The starting design is an 89-residue helical minibinder that rests its second helix against the damage-inducible protein DinB from Solitalea.

Target sequence: MDILHHQYDLVKDSRQVVLHYCSAMTDEHFNVPVNNFGRGSIKTTLLHVCNTYLYWLSQFALNKEETFYQPDDINSVVDLTACFLKADEVVVEFLNAFKDPEEIITGYVSLYETNYDFGVLKLFTHVITHEFHHKGQVMSMGRILGYTPPDADILRF

Starting binder: SNEEKLKKLKRMWARILKLMEEAIRLIKNEEDVEQSLILWVEVKVGKRLFLKLAKEIGQDEMAEKMKKIHAEFMEKFEELLEEYIEANQ

Predicted complex (target, then binder):
């Protein structure tokens, strides 16, 4: 499973660019809803990313009872950084617990009140690509608010 | 029942105080700064859930005490974090 750990390291490296970008914003801009980008503000969008790691990898796959973060828990980018540090621990635990990327995990999904079967690789791919989907939204929100986005791709020049 | 909820509220109180103590210890001793940050946010989550339950069962005095203790904790932790950053730049 070393390759998936290394892949996650690349995801974290890109995330640091995004977190640094957000750290230069005023509190007002970090919190203000921007357009109809689905999750409201930059803060709530990034918090949703973090909670998605916790939901799929900890609650669904590792079968843990999770308490998810809410916007009122987050005052600054430092708080978000701490939330992602927890998500990183969850990712490492998930990848250590499920060594076979083709293994199928059965978990309960409360929204649909039934069990679902998902592969380890599919779950991992879901959460990291979900982060990149919302990263794009965050960069667009920042541009609209007047902050020129940096290059946050995996391949940066 | 309200009696059961009050017992839960008291357990949450004790847990939040333990998380505060451990977060302070880890950052102050520089033993595990990343874990101290995780605990710091978990204190905020715990406070939110505590205040929600306290409001639900009319425990306004406990809610105000928790807000005050939490504010004191946040001030102390932020001081220690700033000291850590300056010492480790």
């Amino acid at each position: 499973m070393d390759i998936l750990h290394h892949q996650y390291d690349l995801v974290k490296d890109s995330r640091q660019v995004v977190l640094h970008y957000c750290s230069a914003m005023t509190d007002e801009h970090f919190n203000v809803p921007v357009n109809n980008f689905g999750r409201g503000s930059i803060k709530t969008t990034l918090l949703h990313v973090c909670n998605t790691y916790l939901y799929w990898l900890s609650q669904f796959a590792l079968n843990k009872e999770e308490t998810f973060y809410q916007p009122d828990d987050i005052n600054s980018v430092v708080d978000l950084t701490a939330c992602f540090l927890k998500a990183d621990e969850v990712v490492v635990e998930f990848l250590n617990a499920f060594k076979d990327p083709e293994e199928i995990i059965t978990g309960y999904v409360s929204l649909y009140e039934t069990n679902y079967d998902f592969g380890v690789l599919k779950l991992f791919t879901h959460v990291i690509t979900h982060e990149f989907h919302h990263k794009g939204q965050v960069m667009s929100m920042g541009r609209i608010l007047g902050y020129t986005p940096p290059d946050a791709d995996i391949l940066r020049f | 029942s309200n009696e059961e909820k009050l017992k839960k509220l008291k357990r949450m109180w004790a847990r939040i105080l333990k998380l505060m103590e451990e977060a302070i210890r880890l950052i102050k001793n520089e033993e595990d700064v990343e874990q101290s940050l995780i605990l710091w946010v978990e204190v905020k989550v715990g406070k939110r859930l505590f205040l929600k339950l306290a409001k639900e069962i009319g425990q306004d005095e406990m809610a105000e005490k928790m807000k005050k203790i939490h504010a004191e904790f946040m001030e102390k932790f932020e001081e220690l974090l700033e000291e850590y950053i300056e010492a480790n730049q």

At one end of the interface, binder E34, L37 and I38 gather around target L85, with I38 also reaching K86 and E89. In the middle, binder W40 lies against target V78 and D79, and binder V41 against target Y69, D79 and A82. Farther along, binder K44, V45 and R48 meet a target loop spanning F68 to N75, and K44 and R48 form salt bridges with target D79 and D73, respectively. All structures and outcomes here reflect how a prediction model sees the interface; none was measured in a lab.

What does L37F do to the starting design?

Prediction: L37F is predicted to bind far worse. The leucine sits against target L85, whereas the phenylalanine variant cannot be placed reliably on the target. The rigid ring may be too bulky for this spot.

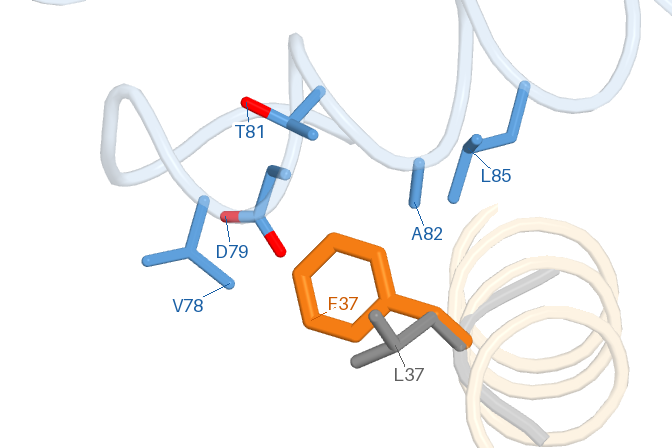
L37F overlaid on the earlier pose near target V78, A82 and L85, with the old side chain gray, the new one orange and target residues blue. These views use one predicted model apiece and draw its polar contacts as dashes; the discussion ignores those that don't recur across predictions.

How does K67E/H70N, in the binder's third helix, fare?

Prediction: This pair is predicted to boost binding, and the variant becomes the current lead. Neither position touches the target consistently, before or after, so the contacts do not explain the gain.

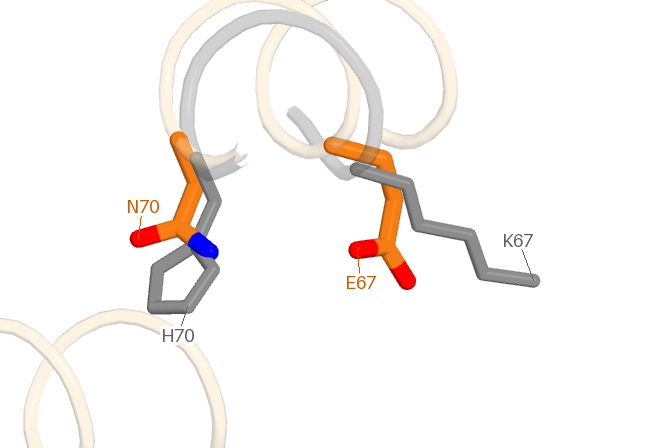
K67E/H70N, with no target residue near enough to draw.

What happens with E34L/I38Y?

Prediction: The variant is predicted to bind much worse than the current lead. Binder E34 and I38 both lean on target L85, and I38 extends to K86 and E89. With them replaced, no dependable binding mode emerges. Tyrosine may crowd the target helix, though the two effects cannot be separated.

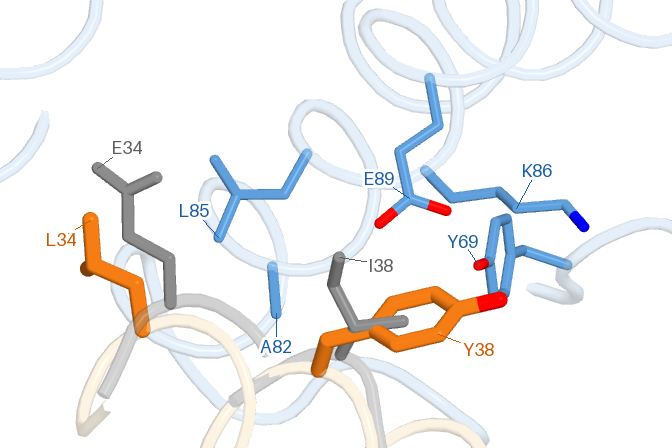
E34L/I38Y beside target L85, K86 and E89.

And L37I/E42D?

Prediction: Together they are predicted to be very harmful. In the current lead, binder L37 only grazes target V78, A82 and L85, and binder E42 just brushes target K86, yet the variant's placement becomes uncertain. Such light contacts explain little; perhaps it matters that both new residues favor a helix less than the old ones.

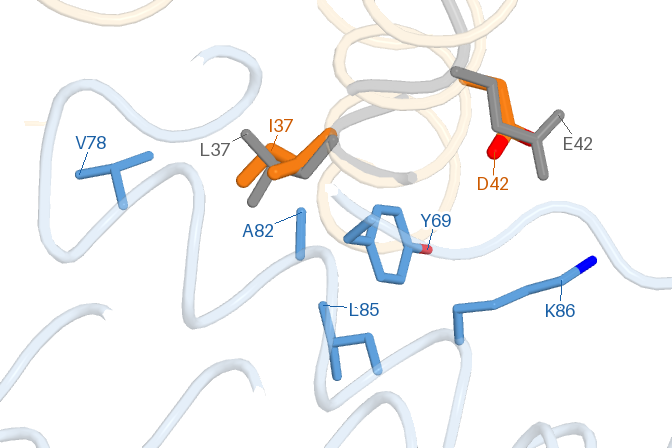
L37I/E42D with target V78, A82, L85 and K86.

What comes of E21D/E34K?

Prediction: This variant is predicted to bind better and takes over as the current lead. Binder position 21, in the first helix, has no lasting target contact in either form, while K34 rests on target L85 as the glutamate did. Elsewhere, binder W40 trades a hydrogen bond to target D79 for packing against V78 and D79, and binder L49 meets target T67. Lysine may suit this acidic stretch of the target, but neither replacement can be credited alone.

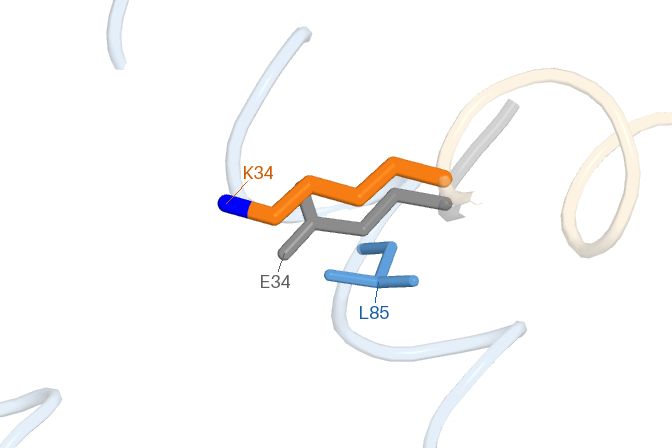
E34K next to target L85.

How does the binder respond to K44L/V45N?

Prediction: The pair is predicted to diminish binding sharply. Binder K44 pairs with target D79, and binder V45 nestles against target T67, Y69 and D73; the variant has no convincing position on the target. Leucine cannot form the salt bridge, and asparagine puts a polar amide where valine meets an aromatic ring, so either could be responsible.

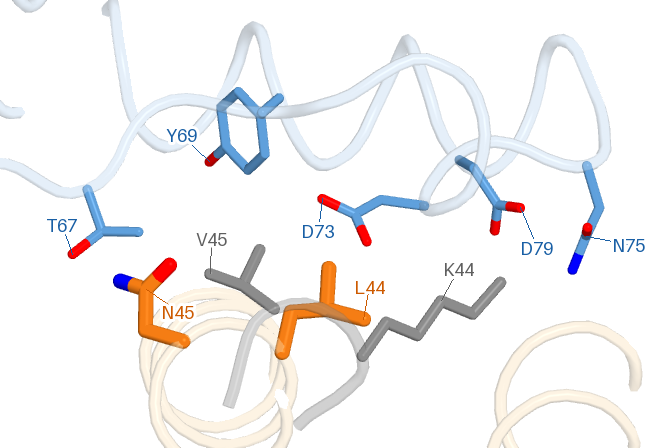
K44L/V45N among target T67, Y69, D73, N75 and D79.

What about K34D/R48G?

Prediction: It is predicted to bind far worse, with no trustworthy arrangement of the complex. In the current lead, binder K34 touches target L85, while binder R48 hydrogen-bonds to the backbone of target F68, lies along Q70 and pairs with D73. Glycine offers none of the arginine's interactions and may loosen the helix, while aspartate adds negative charge near an acidic surface.

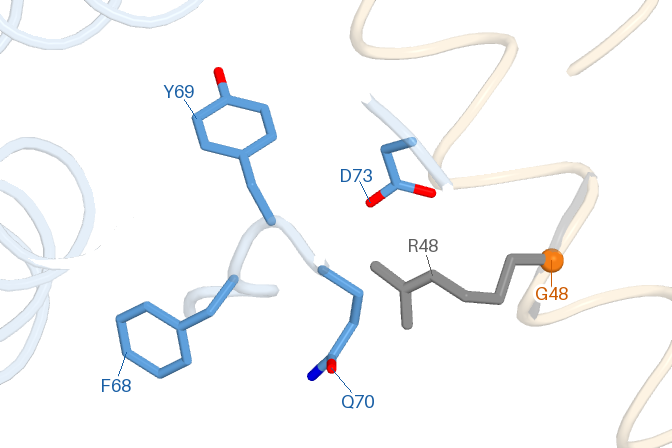
R48G overlaid on the earlier pose, with target F68, Q70 and D73.

What is the effect of V41D/R48H?

Prediction: These replacements are predicted to be highly harmful, leaving the binder without a clear seat. Binder V41 normally fits against target Y69, D79 and A82, where an aspartate would probably be partly buried beside a like charge. Histidine is likely too short, and too seldom charged, to reproduce the links from binder R48 to target F68 and D73.

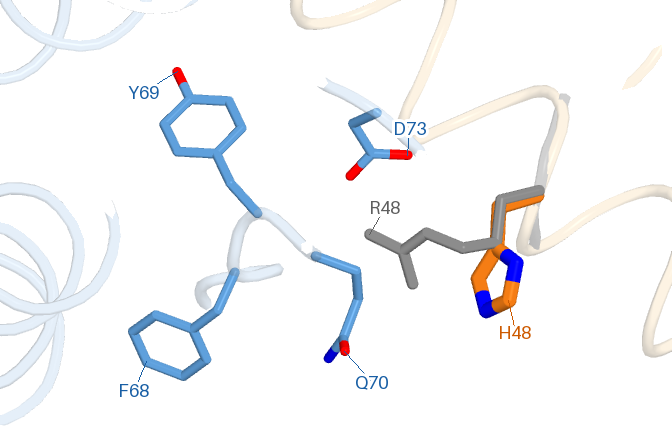
R48H superimposed on the earlier pose, near target F68, Q70 and D73.

Where does N88H leave the design?

Prediction: N88H is predicted to be neutral, and the current lead is kept. Near the end of the binder's third helix, neither asparagine nor histidine makes a persistent contact with the target.

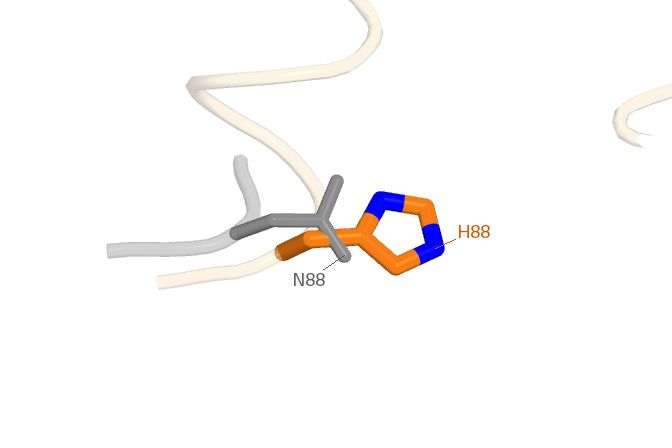
N88H, with no target residue within drawing range.

How does K44V/V45A compare with the current lead?

Prediction: The variant is predicted to bind much worse, and its position on the target is unresolved. Valine removes the charge that binder K44 offers target D79. Alanine keeps binder position 45 nonpolar but probably fills less of the space against target T67, Y69 and D73.

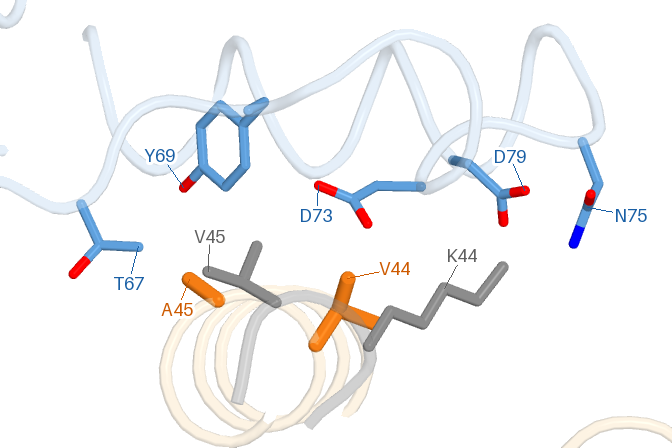
K44V/V45A facing target T67, Y69, D73 and D79.

What if I38Y is combined with V45A?

Prediction: I38Y/V45A is predicted to diminish binding greatly, and no reliable complex is found. It enlarges the side chain facing target L85, K86 and E89 while shrinking the one facing T67, Y69 and D73. Each replacement has now fared badly with two different partners, which casts suspicion on both without isolating either.

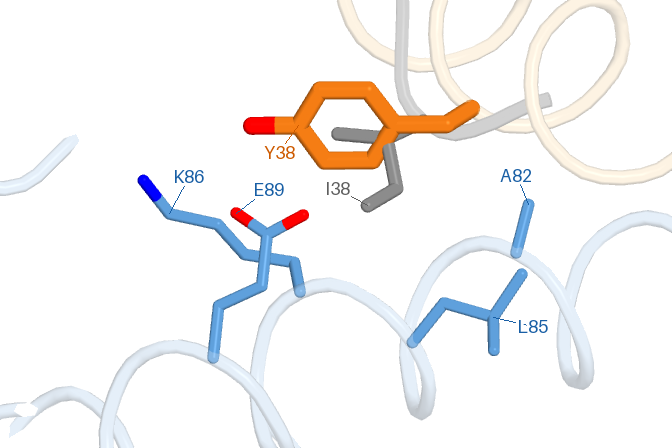
I38Y beside target A82, L85, K86 and E89.

What does I38Q/K44E bring?

Prediction: This combination is predicted to be very harmful, with no well-defined fit remaining. Glutamine puts a polar group where binder I38 covers target L85. Glutamate reverses the charge of binder K44, plausibly turning attraction to target D79 into repulsion.

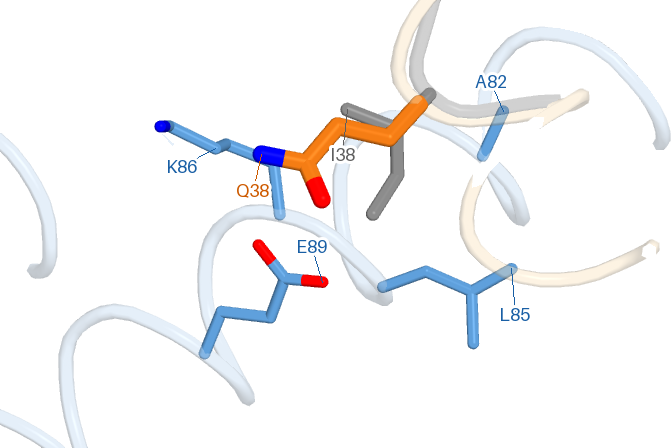
I38Q overlaid on the earlier pose, with target L85, K86 and E89.

How does E42Q/K44I turn out?

Prediction: It is predicted to bind far worse and cannot be positioned with confidence. The current lead has salt bridges from binder E42 to target K86 and from binder K44 to target D79. The variant neutralizes both binder residues, suggesting that charge pairing helps hold the helix in place.

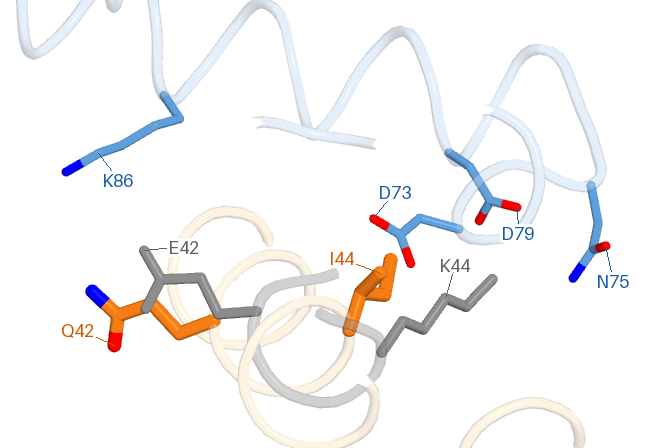
E42Q/K44I near target D73, N75, D79 and K86.

What follows from W40P/L49Q?

Prediction: The pair is predicted to diminish binding. The packing of binder W40 against target V78 and D79 disappears, and binder I38 loses touch with target E89. Binder Q49 stays against target T67 and adds a hydrogen bond to it, while binder E42 and R48 gain hydrogen bonds to target Y69 and Q70, respectively. These gains do not compensate, possibly because proline distorts the helix that carries the interface.

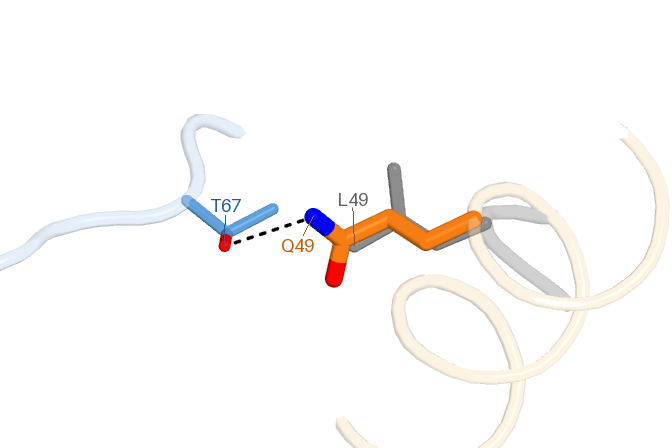
L49Q next to target T67.

What is the outcome of L37T/R48E?

Prediction: This variant is predicted to bind far worse than the current lead, and it settles into no credible position on the target. Threonine is smaller and more polar than binder L37, so it probably covers target L85 less well. Glutamate cannot supply the hydrogen bond from binder R48 to the backbone of target F68, and it may repel target D73, the arginine's salt-bridge partner. Either replacement, or both, could account for the loss.

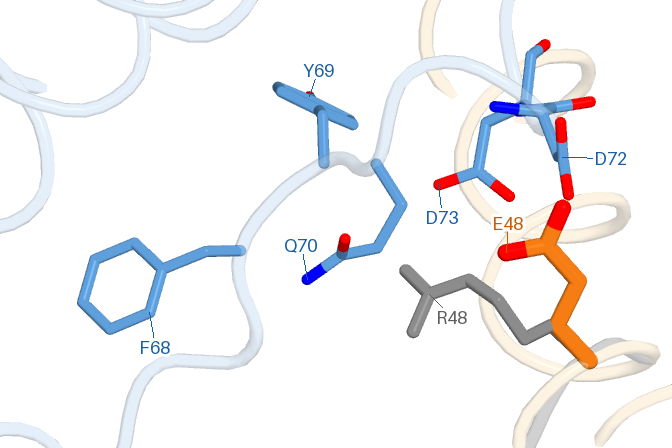
R48E overlaid on the earlier pose, near target F68, Q70, D72 and D73.

And W40M by itself?

Prediction: W40M is predicted to be helpful, making this variant the current lead. Tryptophan presses against target V78 and D79, whereas methionine only skims D79, so added contact is not the explanation. A slimmer, flexible side chain may let its neighbors settle while, unlike proline, preserving the helix.

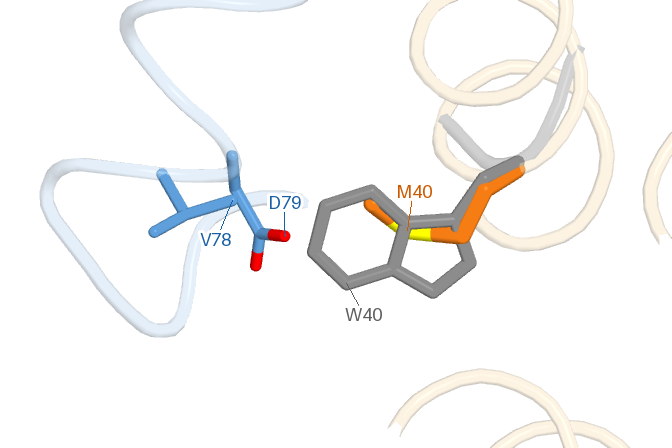
W40M beside target V78 and D79.

What does Q35Y/K44L do?

Prediction: The variant is predicted to bind much worse, with no dependable placement. Binder Q35 scarcely reaches target E89, but binder K44 now lies against target D73 and D79, hydrogen-bonds to N75 and keeps its salt bridge with D79. Losing the lysine is the likelier cause, since every variant lacking it fares badly, although none replaces it alone.

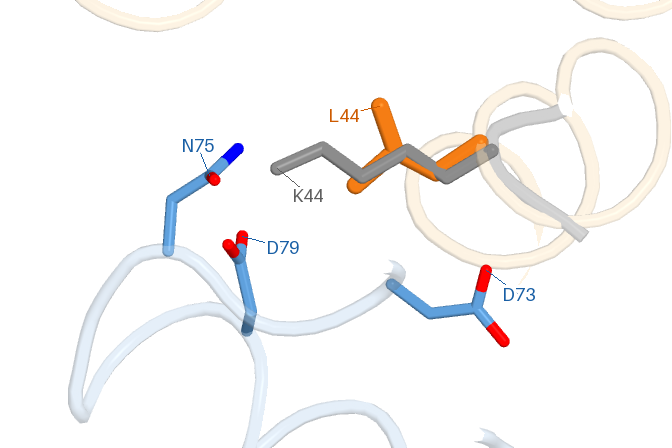
K44L with target D73, N75 and D79.

Which design comes out on top?

The best design carries E21D/E34K/W40M/K67E/H70N. It is predicted to bind far better than the starting design, and its interface is modelled with confidence.

Final binder: SNEEKLKKLKRMWARILKLMDEAIRLIKNEEDVKQSLILMVEVKVGKRLFLKLAKEIGQDEMAEKMEKINAEFMEKFEELLEEYIEANQ

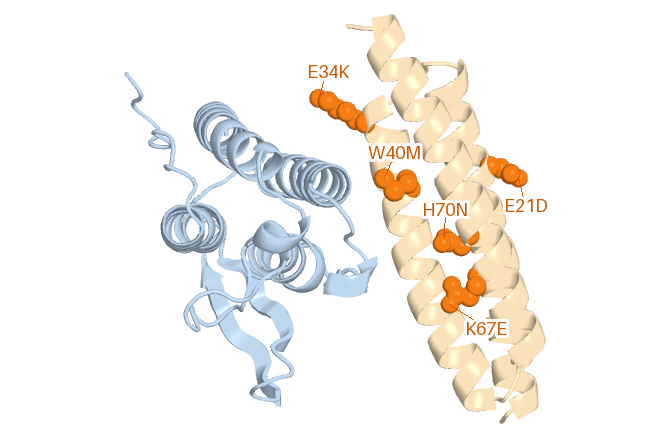
The final complex, with the target pale blue, the binder pale orange and the side chains that differ from the start as orange spheres.

What does this target want from a binder?

The predictions favor an unbroken helix with compact nonpolar side chains: binder L37 and I38 against target L85, and binder V41 and V45 around target Y69. They also favor long, positive side chains, with binder K44 reaching target N75 and D79, and binder R48 reaching target D73 and the F68 backbone. At the edges, the preferred binder has K34 on target L85, L49 on target T67, and methionine rather than tryptophan at its own position 40.

They disfavor aromatic rings at binder positions 37 and 38, polar or smaller residues in the nonpolar patch, loss of positive charge at 44 or 48, and proline within the helix. Only L37F is isolated among these; the other cautions are inferred from paired replacements.